The starting design is a 68-residue minibinder with no well-defined position on its target, dihydroneopterin aldolase from Burkholderiales. All structures and binding effects described here come from computation, not experiment.

Target sequence: MFTTRGTQILNLTGLRFDANLGILEHEKNAPQPIQVDAELNLGAQPLQPRDDDITHVLDYRKVRQIIITECTAEHANLLESLIGKLAHRLMQLPGVLGVRVKIAKLEIFDDCEVAIRVETGQW

Starting binder sequence: MNEEEREEIKRRILRQAQNFLSGFENGLMSAEEVRRAAEKMFERLKGRGFDEFLEELREELERALRRR

A model of the two together, with the target as the first chain:
């Protein structure tokens, strides 16, 4: 009996919250809503794990809180700076081989969102 | 600025403070880091019509930080 393995990627999609971001006067005066999407490459994992035990997996509740705290603890002037800091922090999590992150400003314009996406590590 | 816009700004400020406290409760921010982050937020909003709200929020934050 062969154990089949596959690349496991943890996704947090559509994480929305208010952040202190931007250089425009109205951006400096109040938090603005952003959306974060993150993919964490966890590498090869068994497709049929033998144990159903939460202690063997990366806790997505912790990942969610890290994203919120990293994006809200200090004001960031540039979206590019914020996303770089966030990607770096997520790469420090145990077992994470690669990170893809997108951050979008949801209310900067009436007719579009402004976002940046980064990819780092192994994919 | 109308009443709806003002209330939305207050809600966003409150959610931000709750995010700081969640960071503290999860060991991601120290109490001093929360205080610094909150004060930076308050300073940006000082004198813009939210001062009473911000003072009440400051007091609530201190109570929450002391409970731990």

Each mutant is made from the best design so far and compared with it. Substitutions are always in the binder.

Q: What effect on complex formation do you predict for R44->L?

A: Complex formation is predicted to be disfavoured. A positive charge in helix 2 gives way to a hydrophobic side chain, but neither version docks reliably, so contacts cannot explain the result.

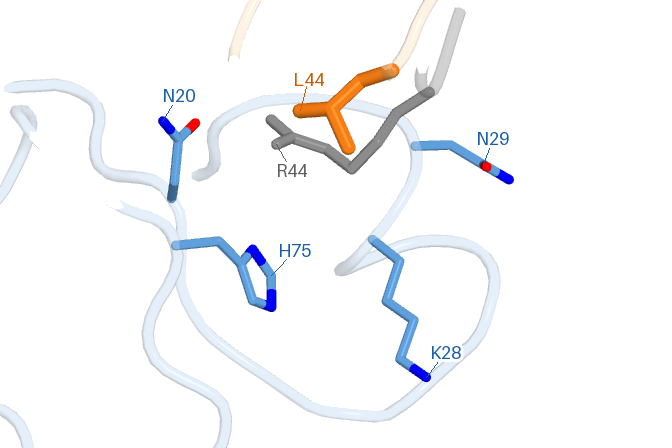
R44->L, with the old side chain in gray, the new one in orange, and target N20, K28, N29 and H75 in blue. In every panel, a dashed line is a polar contact in that particular model; only those that persist from model to model count as bonds in the text.

Q: Is the R15->Y + L28->R + A37->S mutant worth pursuing for binding?

A: No, it is predicted to bind worse. The substitutions fall in helix 1, the following loop and helix 2, respectively. The binder's placement remains uncertain, and none can be blamed individually.

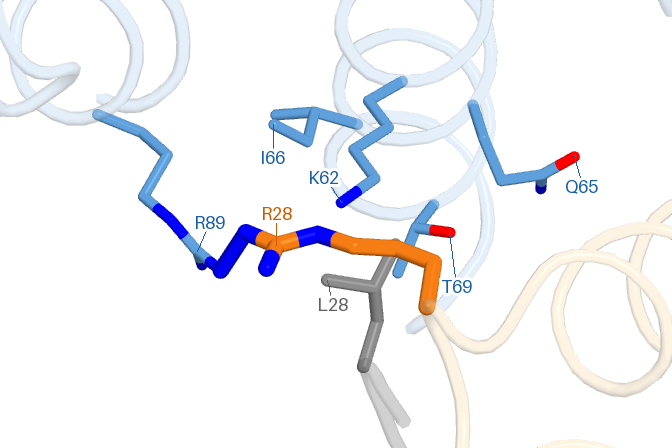
L28->R with target K62, Q65, I66, T69 and R89.

Q: Would you label R12->E + G23->A + R48->L beneficial, detrimental or neutral?

A: Detrimental, by prediction. Helix 1 takes a charge reversal and an added methyl group, while loop position 48 loses its charge. There is still no dependable interface to interpret, and the starting design stays.

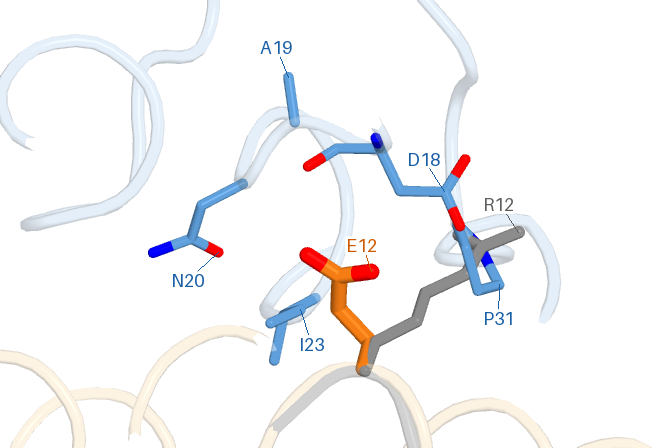
R12->E with target D18, N20 and P31, the old binder laid onto the new pose.

Q: Is the L28->F mutant expected to bind more strongly than the best design so far?

A: Yes, it is modelled as stronger, and F28 is carried forward. With leucine in this loop the binder has no settled position; with phenylalanine it docks, the ring resting against target R61, K62 and Q65. These polar residues have hydrocarbon stems, which probably offer a good surface for a flat ring.

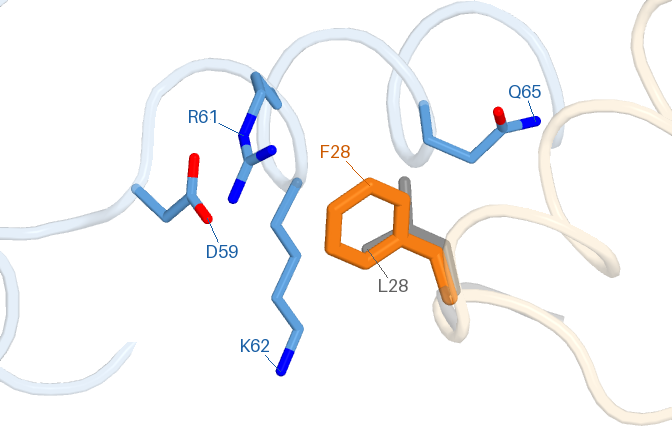
L28->F with target D59, R61, K62 and Q65, the old binder laid onto the new pose.

Q: Your budget covers only mutants that improve predicted binding. Does M29->G qualify?

A: It does not; predicted binding goes down. Loop residue M29 lies against target Q65, and with glycine the binder's placement becomes uncertain again. Lost side-chain contact and a floppier loop may both contribute.

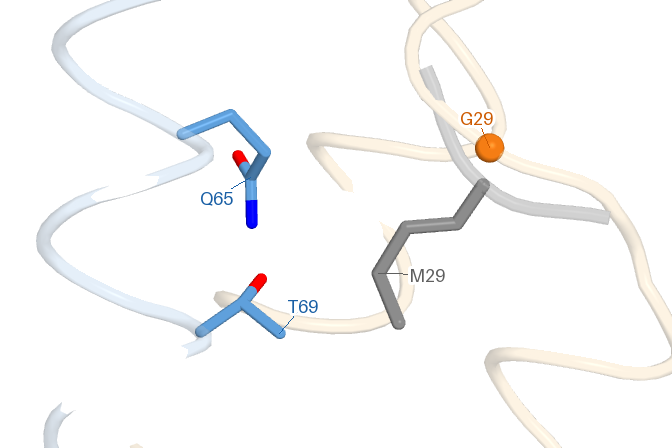
M29->G with target Q65 and T69.

Q: If you try F28->Y, what outcome do you anticipate?

A: A decline in computed binding. Phenylalanine sits against target R61, K62 and Q65, whereas tyrosine yields no reliable docking. The only difference is a hydroxyl, which suggests that this site tolerates extra length or polarity at the ring's tip poorly.

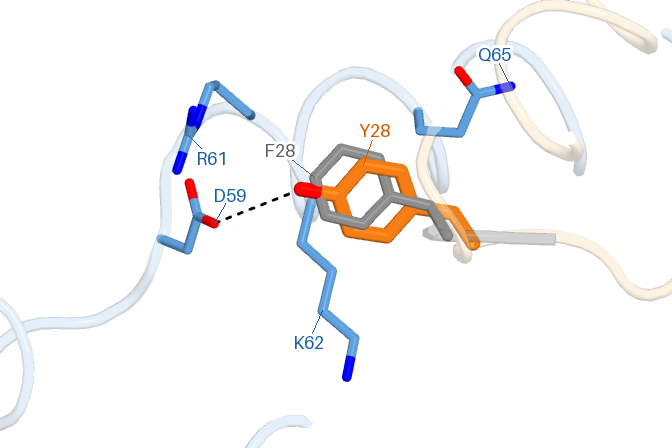
F28->Y with target D59, R61, K62 and Q65.

Q: How do you expect F20->W to affect complex formation?

A: Complex formation is predicted to be strongly favoured, and W20 is kept. In helix 1, phenylalanine already touches target T72. Tryptophan preserves that contact and adds a hydrogen bond to T72, something its indole NH can do and a phenyl ring cannot.

Elsewhere, binder M29 now meets target T69, binder L45 meets target N29, and binder R48 forms a salt bridge with target E25. The large gain may therefore reflect better seating of the whole binder.

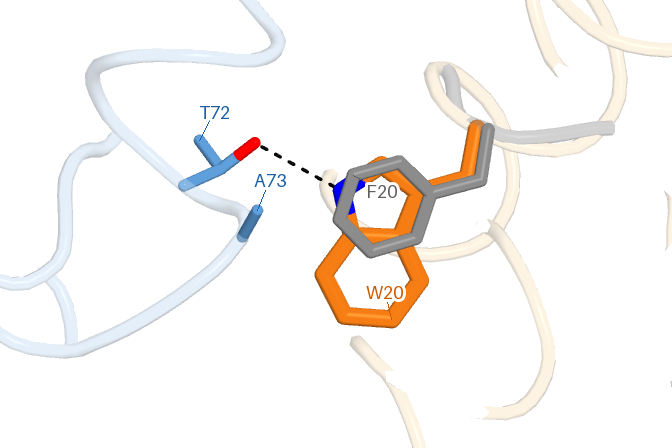
F20->W with target T72 and A73.

Q: Does N19->Q deserve a follow-up for binding?

A: Yes, it is predicted to bind better and becomes the best design so far. This helix 1 position keeps its contact with target I68 and gains a hydrogen bond, involving backbone, with target Q65. Glutamine is one methylene longer than asparagine, which may let this stretch of helix settle more favourably.

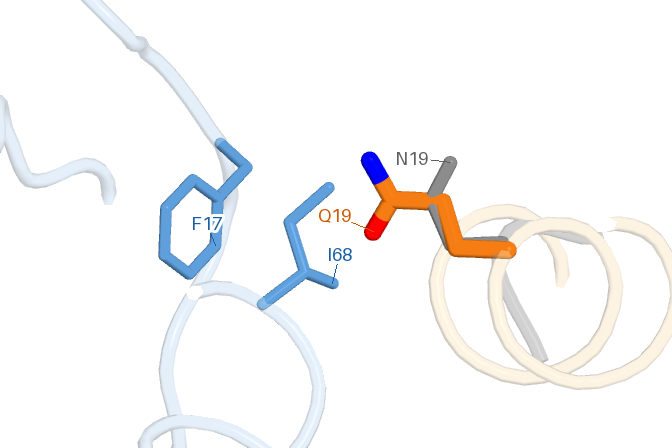
N19->Q with target F17 and I68.

Q: Which label fits I9->H: beneficial, detrimental or neutral?

A: The predicted effect is detrimental. Both side chains reach target A30 from helix 1, but in the mutant binder R12 loses its salt bridge with target D18. The more polar ring may shift the helix enough to disturb that pairing.

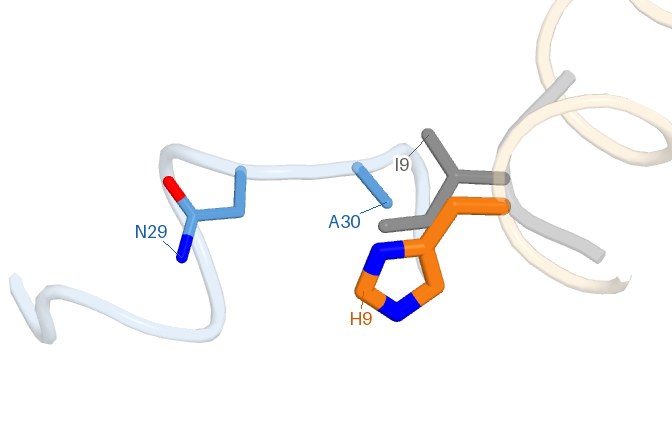
I9->H with target N29 and A30.

Q: Should L45->M make a stronger binder than the best design so far?

A: No, predicted binding is about equivalent, and the mutant is not adopted. Leucine and methionine both rest on target N29 from helix 2. Being hydrophobic and similar in size, they appear to do the same job.

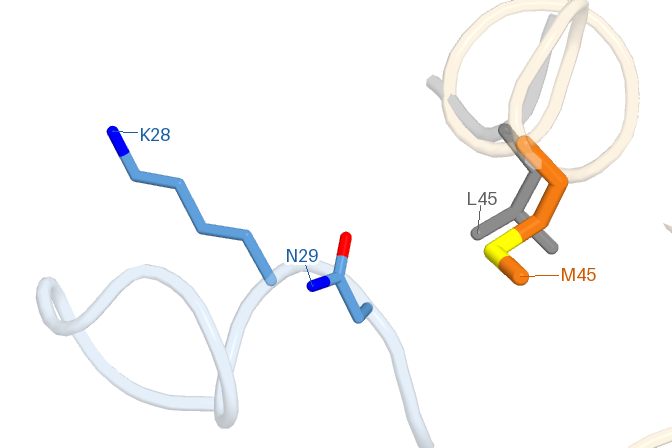
L45->M with target K28 and N29.

Q: If only predicted improvements earn a place, does Q16->M + M41->F + L45->M qualify?

A: It qualifies; computed binding goes up, and all three substitutions are carried forward. In helix 1, Q16 hydrogen-bonds to target N20 and the backbone of target D18. M16 gives up those bonds, lies against target N20, and keeps contact with target P31 and T72. In helix 2, M41 has no lasting contact, whereas F41 reaches target N20 and P31. Position 45 stays on target N29, and binder R44 loses its packing against target N20.

Nonpolar cover over target N20 and P31 plausibly outweighs the lost bonds. L45->M alone is neutral, which points toward the other two substitutions, but neither is tested by itself.

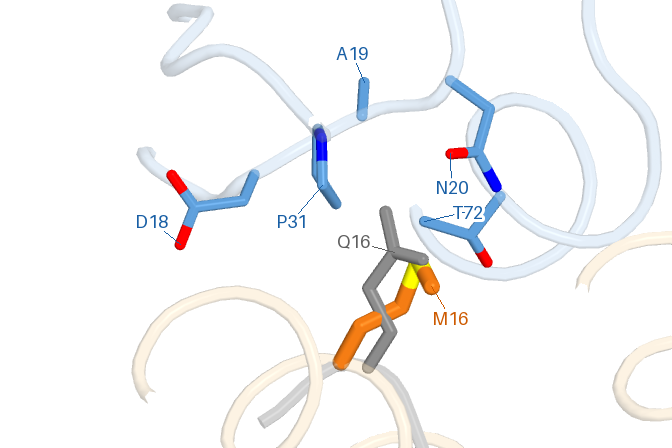
Q16->M with target D18, N20, P31 and T72.

Q: What would you anticipate for binding with I9->A?

A: Essentially no predicted change, so I9 stays. Isoleucine rests on target A30, while alanine only grazes target N29 and A30, and binder F41 loses contact with target P31. Bulk at position 9 seems to matter little, so histidine's penalty more likely comes from what it introduces than from the loss of isoleucine.

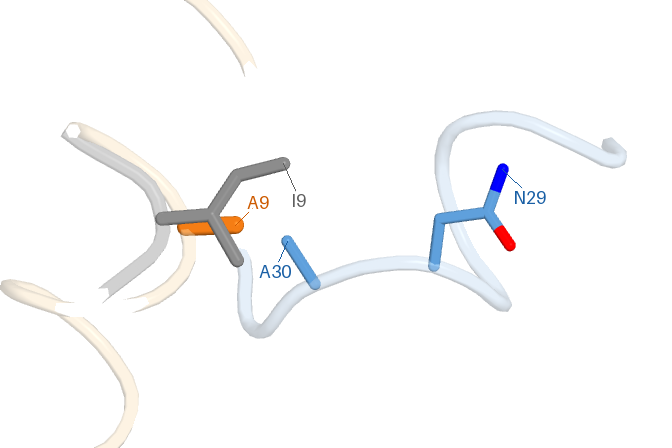
I9->A with target N29 and A30.

Q: What is your prediction for complex formation with M16->Q + Q19->G + R48->K?

A: It is predicted to be strongly disfavoured. Q16 recovers its hydrogen bonds to target D18 and N20. G19, however, loses the contact with target I68 and the hydrogen bond with target Q65, which it now merely brushes. In the loop, K48 still hydrogen-bonds to target N29 and leans on it, but lacks arginine's salt bridge with target E25. The cost cannot be assigned to any one substitution.

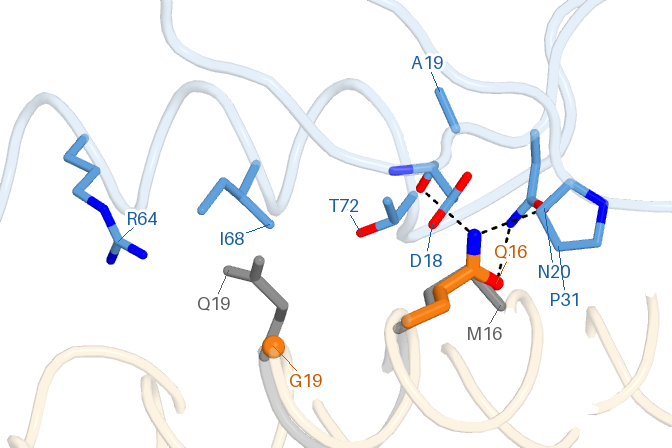
M16->Q + Q19->G with target D18, N20, P31, R64, I68 and T72.

Q: Is G23->A worth pursuing for binding?

A: No, it is predicted to bind far worse. Glycine in helix 1 only skims target Q65, and alanine makes fuller contact. Yet binder Q19 loses its hydrogen bond with target Q65, and binder W20 loses its packing against target T72. The methyl group probably acts as a wedge where the helix needs to approach closely.

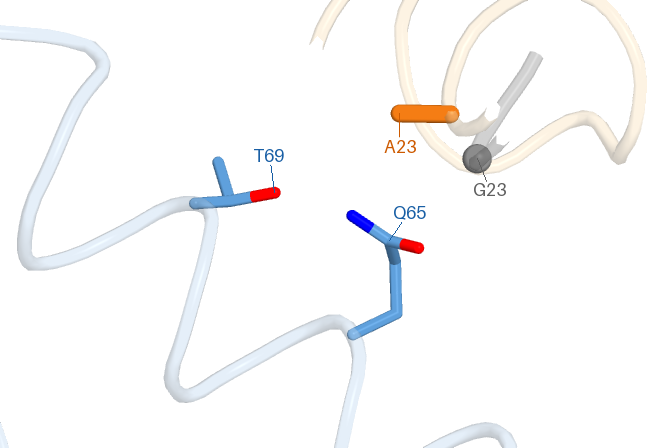
G23->A with target Q65 and T69.

Q: Is R48->Q beneficial, detrimental or neutral?

A: It is computed to be detrimental. Glutamine keeps a hydrogen bond to target N29 and rests against it, but an uncharged amide cannot replace the salt bridge with target E25. Binder K40 also loses packing against target E74. Since lysine misses the E25 bridge too, arginine's reach and shape may matter as well as its charge.

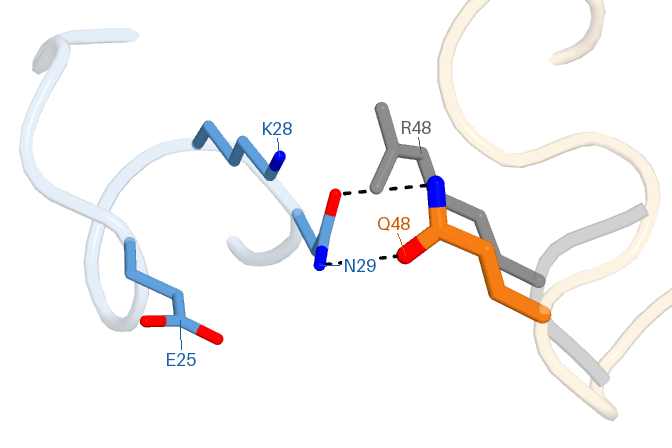
R48->Q with target E25, K28 and N29.

Q: Is R15->N + F28->A + M45->W expected to bind more strongly than the best design so far?

A: No, it is predicted to be much weaker and is set aside. Beforehand, R15 in helix 1 forms a salt bridge with target D18, loop residue F28 lies on target R61, K62 and Q65, and M45 in helix 2 touches target N29. The mutant cannot be placed reliably at all. That fits the sensitivity of position 28, although the lost charge or the bulky tryptophan could also be responsible.

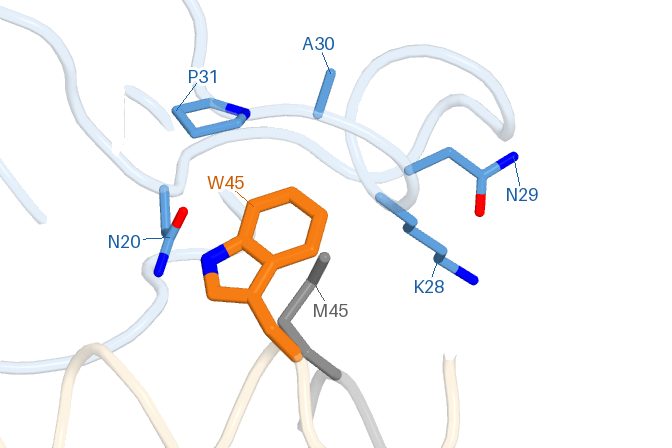
M45->W with target N20, K28, N29, A30 and P31.

The best design overall carries Q16->M + N19->Q + F20->W + L28->F + M41->F + L45->M. It is predicted to bind far better than the starting design, with a confidently modelled interface.

Final binder sequence: MNEEEREEIKRRILRMAQQWLSGFENGFMSAEEVRRAAEKFFERMKGRGFDEFLEELREELERALRRR

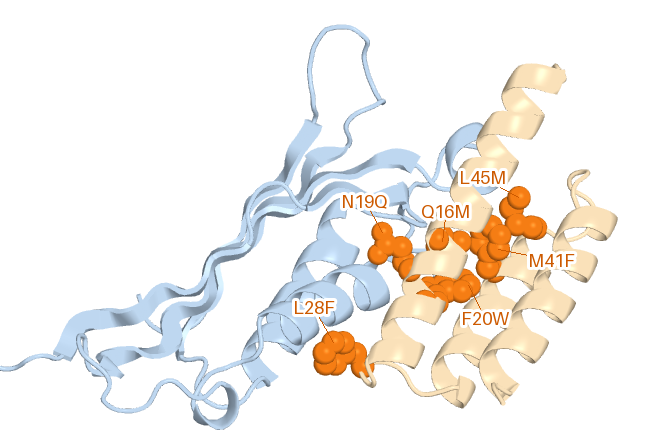
The whole final complex, with the target in pale blue, the binder in pale orange, and side chains that differ from the start as orange spheres.

Against this target, the predictions favour aromatic anchors: phenylalanine at binder position 28, against target R61, K62 and Q65, and tryptophan at 20, which both touches and hydrogen-bonds to target T72. Nearby, they favour glutamine at 19 for target Q65 and I68, methionine at 29 for target T69, and glycine at 23, apparently to leave room. Binder M16 and F41, adopted together with M45, give nonpolar cover to target N20 and P31.

Positive side chains complement the target's acidic residues. The best support is for binder R48 with target E25; in the final model, binder R12, R15 and K40 also pair with target E107, D18 and E74, respectively. There is some latitude at binder position 9 (isoleucine or alanine) and at 45 (leucine or methionine). The predictions argue against a hydroxyl on the ring at 28, even a methyl group at 23, glycine at 29, histidine at 9, and giving up arginine at 48.